# Nanobody mutations against a DUF3572 family protein

Target, a DUF3572 family protein: MIDSTGHRISAEQAEEIATQALVQMTSDPEQVGRFLATSGIGPEAIRTAAAEPGFLAGVLEFYMSDEALLLAFCENAGIRPTMIAAARHVLAKDLPNDA

Starting nanobody, numbered sequentially along the chain: DVQLVESGGGLVQPGGSLRLSCAASGRTSSNNVTGWFRQAPGKEREFVVAIANELILADAVSLEGRFTISRDNAKNTVYLQINSLRPEDTAVYYCASTLVRRLRLLLKPEGYDYWGQGTLVTVSS

In silico complex, binder last:
């Protein structure tokens, strides 16, 4: 659950948002294909990459590059679009969950 | 709210294969993640693999690709194919389901809300 207080997103909240975005993407094979193509990775790499600190940031960057996709996710998840940008920013830092 | 039933366990010889099934019913969602775990006698539950829809999100590297997973969305059923079985693979295999909050929680039993009863796989030595 994400509190919509704006730019004060914890590392845990950012991870939750990105994970929800990843799981929702998997329900649409076309979107998975687009993500893999723009990211330059194969589907087998996801199972190694999903544990990587920067992978989840990349998922959110994919959404941010497609306004219709981003807005649909935000509506479905009950998350404000500004929270997506904040979450990506937090996840782009070195290993915030290990601090 | 979600019911999970595993099937397909049994006795198999080393080198053999089995296909386990996890049938889900109740209030399921395309946003559910299904995980497989196993528990050998005297050990804690060990993560095997997690899948969302038809995409593998994570698997245990120590199993070296001998376990593969797939999903039939029309049947709300996830399949775990176990190949090249060894005596060390003897365990009760459990499926589990959750609306995931954090990706790293998928690797731990605590990350899953619903559990099946388990199905026993015995690999004779």
């Amino acid at each position: 659950m994400i509190d919509s207080t704006g730019h004060r997103i914890s590392a845990e909240q950012a991870e939750e948002i990105a994970t929800q975005a990843l799981v929702q993407m998997t329900s649409d094979p076309e979107q998975v294909g687009r993500f893999l193509a723009t990211s330059g990775i194969g589907p087998e790499a996801i199972r190694t990459a999903a544990a990587e600190p920067g992978f989840l940031a990349g998922v959110l960057e994919f959404y941010m590059s497609d306004e219709a996709l981003l807005l649909a996710f935000c509506e479905n998840a009950g998350i404000r679009p500004t929270m997506i940008a904040a979450a990506r920013h937090v996840l782009a830092k070195d290993l915030p969950n290990d601090a | 709210d979600v019911q999970l039933v595993e099937s397909g366990g049994g006795l198999v010889q080393p080198g053999g294969s089995l296909r386990l099934s996890c049938a889900a019913s109740g209030r399921t969602s395309s946003n559910n993640v299904t995980g497989w775990f196993r528990q050998a006698p005297g050990k804690e539950r060990e993560f095997v693999v997690a899948i969302a829809n038809e995409l593998i999100l994570a698997d245990a590297v120590s199993l070296e690709g001998r376990f593969t997973i797939s999903r039939d969305n029309a049947k709300n059923t996830v399949y775990l194919q176990i190949n090249s079985l060894r005596p060390e693979d003897t365990a009760v295999y459990y499926c589990a389901s959750t609306l995931v909050r954090r990706l790293r929680l998928l690797l731990k039993p605590e990350g899953y809300d619903y559990w099946g009863q388990g199905t026993l796989v015995t690999v004779s030595s």

All structures and binding effects described here were computed, and none was measured.

## The CDR2 and CDR3 loops

The first mutant combined A58S in CDR2 with L106G and L107P in CDR3, and was predicted to destabilize the complex greatly relative to the starting design. A58 had only grazed target R47, and neither leucine had made lasting contact with the target. The mutant could not be placed reliably, perhaps because a flexible glycine beside a rigid proline reshaped CDR3.

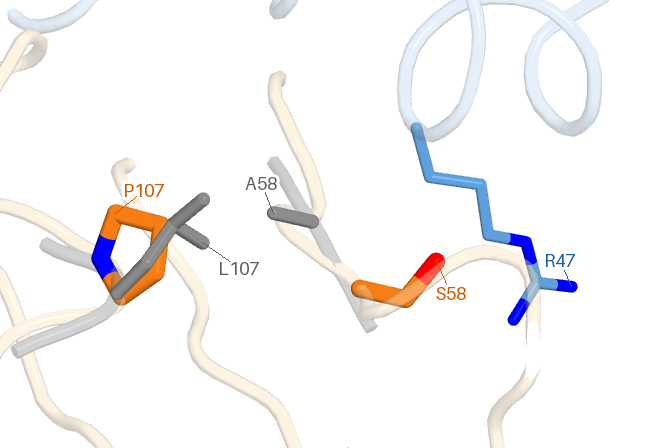
L107P and A58S near target R47, laid onto the earlier pose, with old side chains gray, new ones orange and target residues blue. Here and below, any dashes link polar atoms that lie close in one sampled model; the text counts only contacts that most of the models share.

N53G, L57A and R102S together were also predicted to be strongly destabilizing, and yielded no dependable binding arrangement. In CDR2, N53 had hydrogen-bonded to target T26 and L57 had rested against target L22. In CDR3, R102 had lain along the target's acidic E12, E15 and E16. Shortening all three side chains probably removed support from both loops at once.

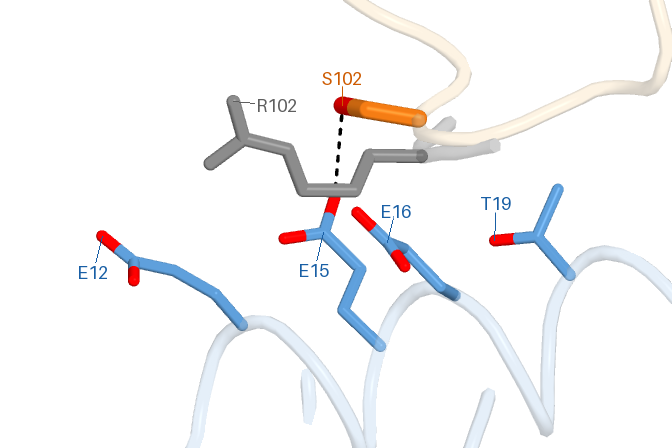
R102S with target E12, E15, E16 and T19.

Pairing L106G with K108T in CDR3 was predicted to destabilize the complex. Neither original residue had consistently touched the target, so lost contacts did not explain the result or the mutant's uncertain placement.

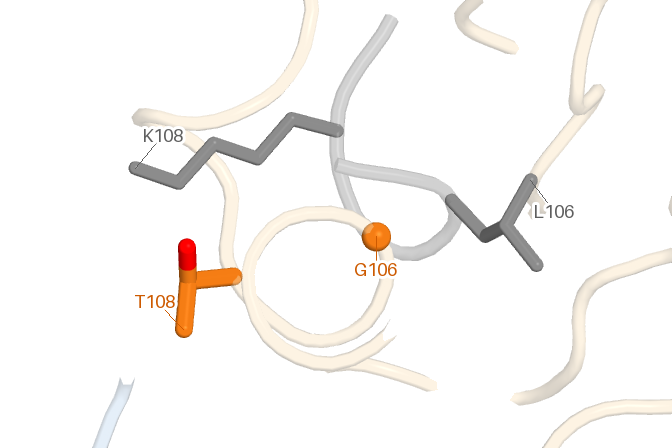
L106G and K108T, with no target residue close enough to be drawn.

With L106G and L107P, the prediction was a large destabilization. No reliable arrangement emerged even though A58 was intact, so the CDR3 pair was enough to upset this design. Since neither leucine had gripped the target, an effect on loop shape seemed plausible.

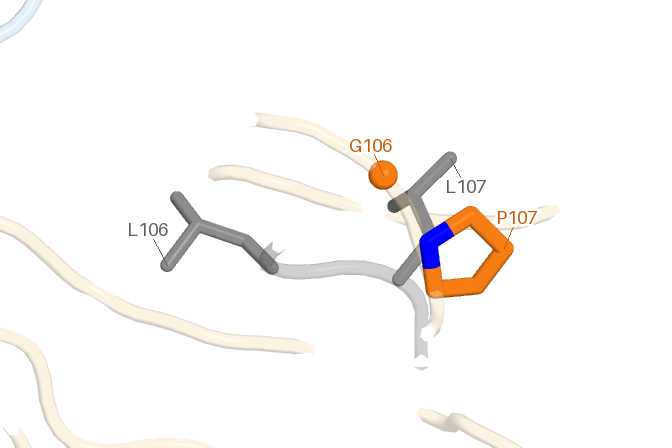
L106G and L107P laid onto the earlier pose, with no target residue near enough to show.

A58S with L106G was likewise predicted to destabilize the complex severely, leaving its geometry unresolved. The only contact at stake was A58's light touch on target R47, which hardly accounted for the loss. The starting design remained the best design so far.

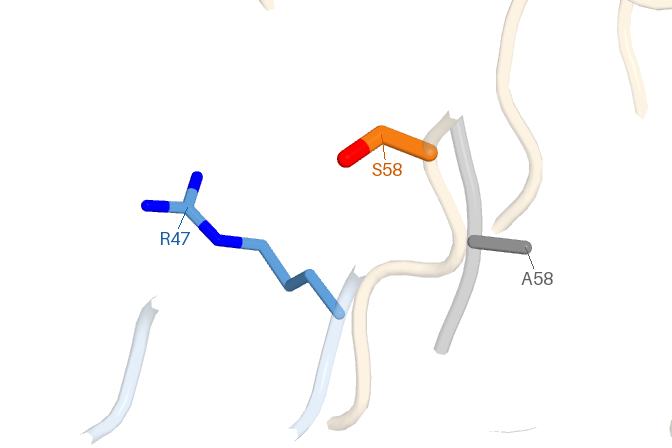
A58S beside target R47.

## CDR2 and the helix around target L22

A52L in CDR2, together with K108T, was predicted to stabilize the complex. A52 had sat against target V23 and T26, whereas the longer leucine reached L22 as well as V23, a good match for that nonpolar helix surface. T108, like the lysine, made no lasting contact.

The nanobody also shifted. N53 gained a hydrogen bond to the backbone of target V23, while E54 formed a backbone hydrogen bond with target T26 and met P29. L57 left target L22, and D59 lost its salt bridge to target R47. The leucine was the likelier contributor, though it was not tested alone. Both mutations were carried forward in the new best design so far.

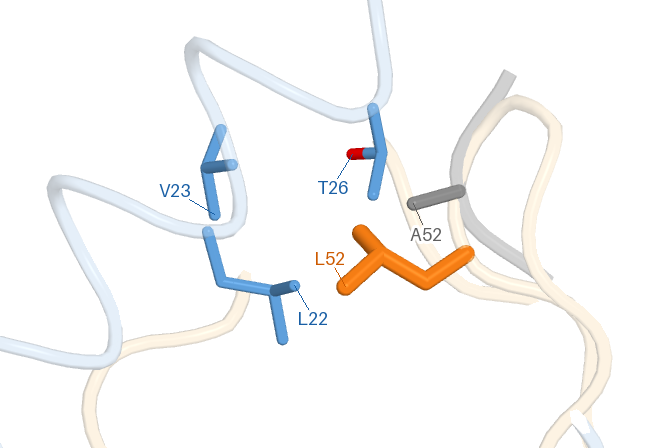
A52L with target L22, V23 and T26.

Adding N32R in CDR1 and I56Y in CDR2 was predicted to destabilize the complex greatly. N32 had brushed target V23, but the arginine found no regular partner. The tyrosine lay against target R47, where I56 had only skimmed I46 and R47. That closer contact came with losses nearby: E54's backbone bond to target T26 and L55's contact with target L22.

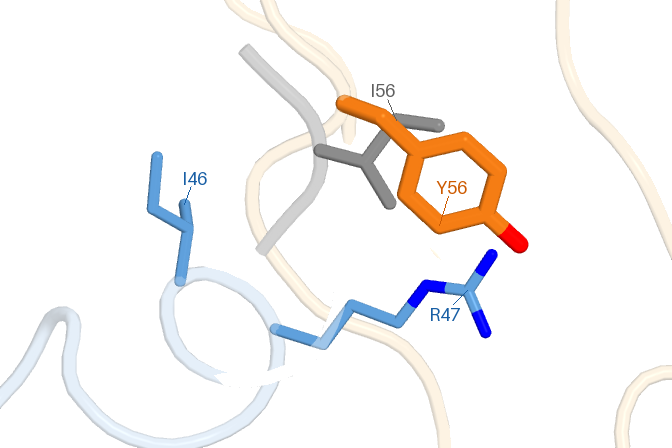
I56Y with target I46 and R47.

A heavy predicted destabilization followed the CDR2 mutations L55S, I56V and L57G, and the mutant could not be positioned with confidence. L55 had nestled among target L22, T26 and I46, while I56 and L57 had contributed little directly. A small polar serine would cover that largely nonpolar patch poorly, making L55S the most obvious suspect.

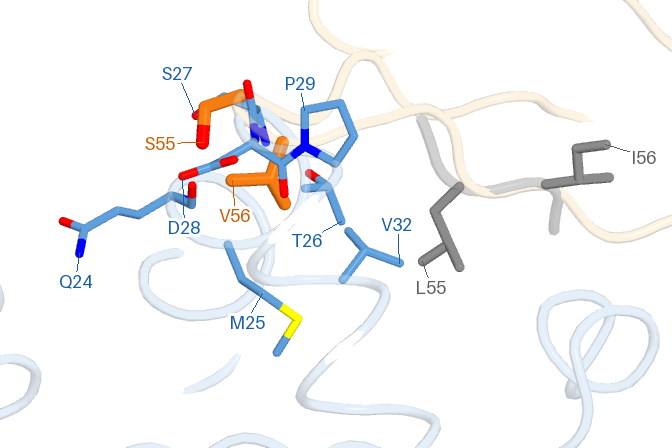
L55S and I56V laid onto the earlier pose, near target residues including T26, P29 and V32.

The mutant carrying L52Y, L55W and R101S was predicted to be far less stable in complex than the best design so far, with no trustworthy arrangement. Both leucines had touched target L22, while R101 in CDR3 had only grazed target E16 and T19. Two large rings may have crowded the space that the leucines shared.

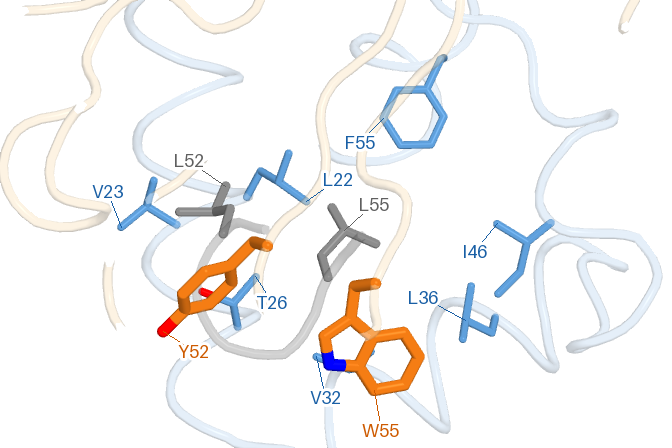
L55W and L52Y with target L22, V23, T26, V32, L36, I46 and F55.

## CDR3 at target E15 and the neighbouring nonpolar patch

N32D, L55F and L103P were predicted to destabilize the complex markedly. L103 in CDR3 had made backbone hydrogen bonds to target E15 and T19, with its side chain against target L22, A50, F55 and L56. Proline, which has no backbone NH to donate, lost those bonds and kept only A50 and L56, a plausible source of the damage. The new phenylalanine met target T26, V32 and F55, while D32 made no lasting contact.

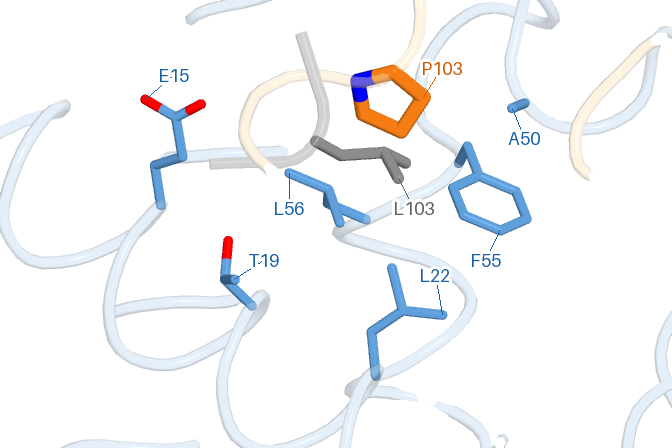
L103P with target E15, T19, L22, A50, F55 and L56.

For I56N, A58I and L103G, the prediction was again strong destabilization, this time without a reliable structure. Glycine removed the side chain that L103 had laid on the nonpolar patch. The branched isoleucine may also have fitted poorly where A58 had pressed against target R47, whereas I56 had little contact to lose.

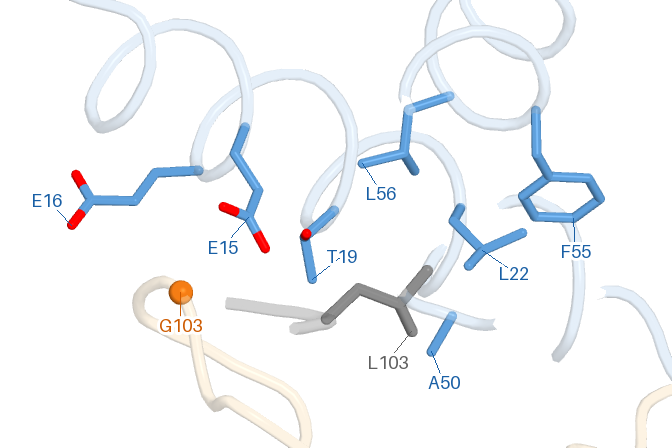
L103G laid onto the earlier pose, with target residues including E15, T19, L22, A50 and F55.

Combining N53K, R102S and L107R was predicted to destabilize the complex. K53 hydrogen-bonded to target T26 and S27 but lacked the asparagine's bond to the backbone of target V23. S102 hydrogen-bonded to target E15, replacing the arginine's salt bridges to E12 and E15, and R107 gave up the leucine's contact with target A50. D59 regained its salt bridge to target R47, but this evidently did not compensate.

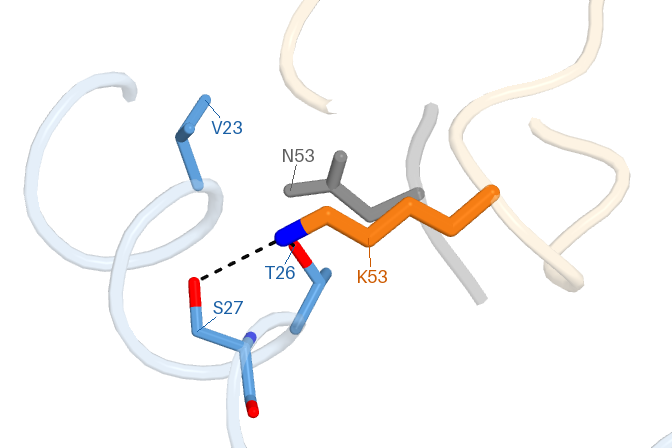
N53K with target V23, T26 and S27.

## CDR2 between target T26 and I46

L52W with L55F was predicted to destabilize the complex sharply. The leucines had covered target L22, V23, T26 and I46, and their aromatic replacements gave no credible arrangement. As with the earlier tyrosine, a bulky ring at position 52 may have been hard to fit against the helix.

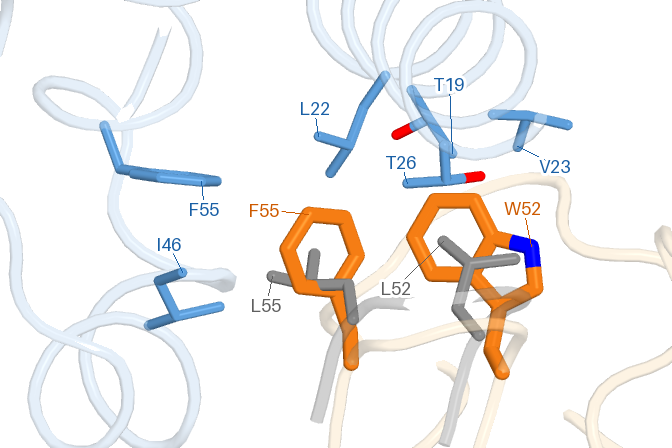
L55F and L52W with target T19, L22, V23, T26, I46 and F55.

L55F with A58G was predicted to stabilize the complex. The phenylalanine kept target T26 and I46 and exchanged L22 for V32 and the target's own F55, a nonpolar setting suited to a ring. G58 only skimmed target R47 and T48. L52 gained target T26, although E54 lost its backbone bond to T26 and its contact with P29.

Neither mutation could be credited alone, but the result suggested that phenylalanine was not the main problem in the earlier mutants containing it. Both mutations were kept in the best design so far.

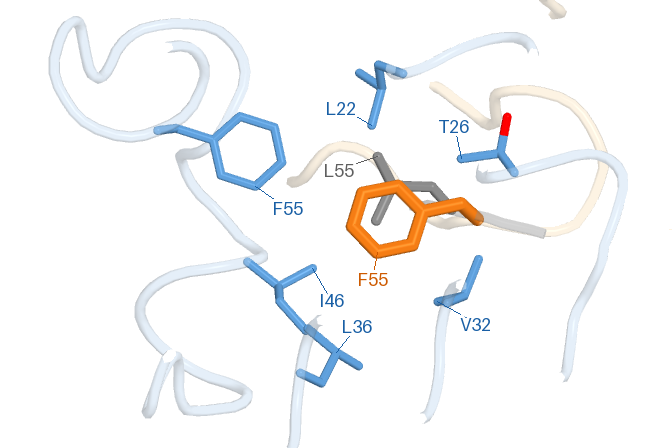
L55F with target L22, T26, V32, L36, I46 and F55.

## The target's acidic edge and the L22 surface

In CDR3, R102K and R104D were predicted to destabilize the complex. R102 had formed salt bridges with target E12 and E15, but lysine only brushed E15 despite its positive charge. D104 lost the arginine's backbone hydrogen bond to target E15, and L103 lost its own bond to that residue. An aspartate near these glutamates may have been repelled.

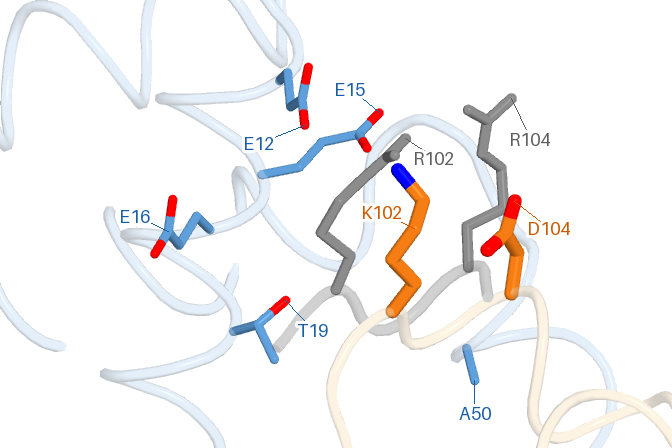
R102K and R104D with target E12, E15, E16, T19 and A50.

A large destabilization was predicted for L52Y with D59I, which left the nanobody's position uncertain. L52 had contacted target L22, V23 and T26, and D59 in CDR2 had shared a backbone hydrogen bond with target R47. Tyrosine again may have been too bulky, while isoleucine removed a negative charge near that arginine.

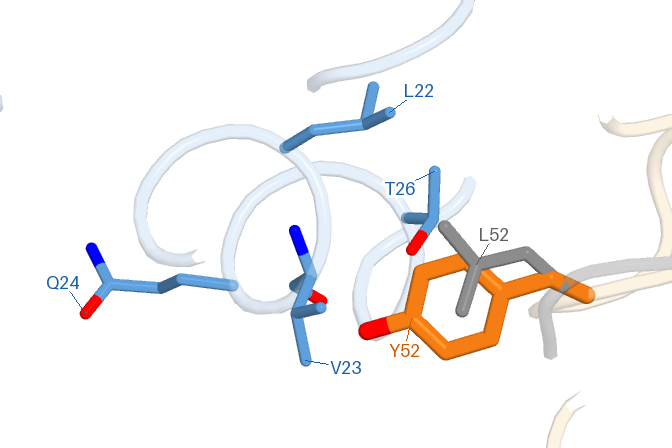
L52Y laid onto the earlier pose, with target L22, V23, Q24 and T26.

L52N and L103N were predicted to destabilize the complex greatly, and no dependable arrangement was found. The two leucines had converged on target L22, with L103 also covering target A50, F55 and L56. Asparagine is close to leucine in size but polar, so these sites probably needed nonpolar character as well as fit.

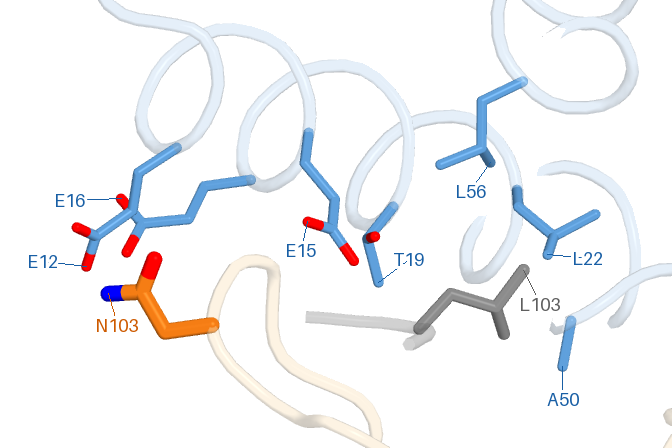
L103N laid onto the earlier pose, with target residues including E15, T19, L22, A50 and L56.

## CDR2 and the target's P43–R47 segment

F55L, G58S and L106G together were predicted to stabilize the complex. The restored leucine touched target T26, V32, L36 and I46, trading the target's F55 for L36. Where glycine had made only glancing contact, S58 hydrogen-bonded to the backbone of target P43 and formed backbone-to-backbone bonds with I46 and R47. G106, like the leucine before it, made no lasting contact.

Framework residue F47 came against target R47, and E54 recovered its backbone bond to target T26. Meanwhile, R102 lost its contact with target E12 and its salt bridge to E15, and L103 lost its backbone bond to E15. The grip thus appeared to move toward CDR2. All three mutations were kept.

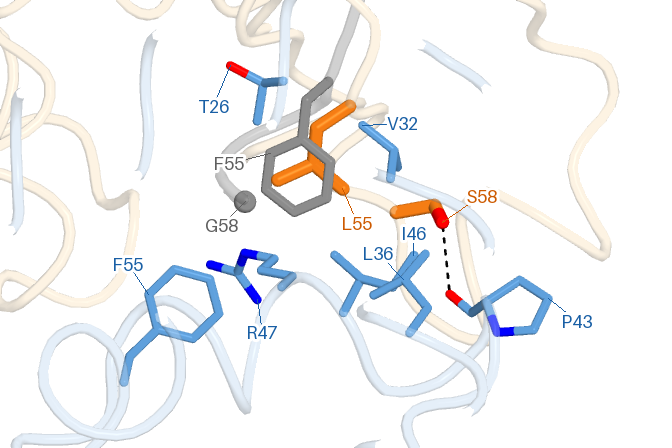
F55L and G58S with target T26, V32, L36, P43, I46, R47 and F55.

## The resulting design

This mutant was the best overall, predicted to form a far more stable complex than the starting design, with a confidently modelled interface.

Its sequence: DVQLVESGGGLVQPGGSLRLSCAASGRTSSNNVTGWFRQAPGKEREFVVAILNELILSDAVSLEGRFTISRDNAKNTVYLQINSLRPEDTAVYYCASTLVRRLRLGLTPEGYDYWGQGTLVTVSS

It differed from the start by A52L, A58S, L106G and K108T. A58S with L106G had been predicted to destabilize the starting complex severely, yet the same pair was favorable once A52L and K108T were present, possibly because the nanobody had shifted.

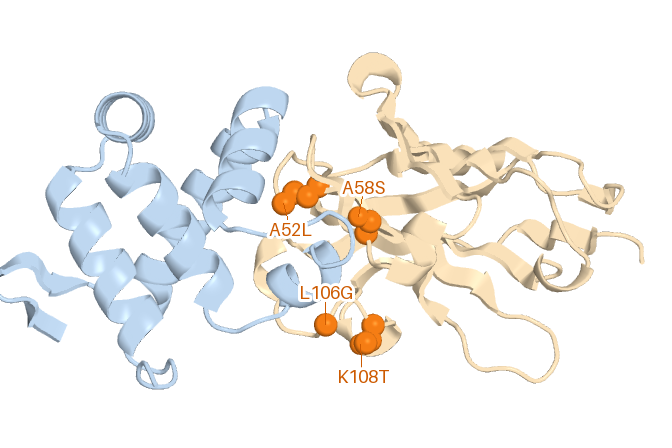
The whole final complex, with the target pale blue, the nanobody pale orange and side chains that differ from the start as orange spheres.

## What this target wants from a binder

The predictions favored an interface carried mainly by CDR2. Position 52 did best with leucine against target L22 and T26. Position 55 suited leucine or phenylalanine among target T26, V32 and I46, while N53 and the backbone of E54 supplied hydrogen bonds to target T26.

Along target P43–R47, the favored arrangement had a small hydrogen-bonding serine at 58 and an acidic D59 paired with target R47. Framework residues F47, A60 and L63 supported this region. CDR3 added nonpolar contacts through V100 at target T19 and L22, L103 at target A50, and L107 at target R47.

The predictions disfavored mutants with large aromatics or asparagine at 52, serine or tryptophan at 55, proline, glycine or asparagine at 103, and proline or arginine at 107. Mutants replacing R102 or R104 also lost ground, although the best design relied less on the target's acidic edge. Every mutation was tested alongside others, so these preferences are inferences that may depend on the rest of the loops.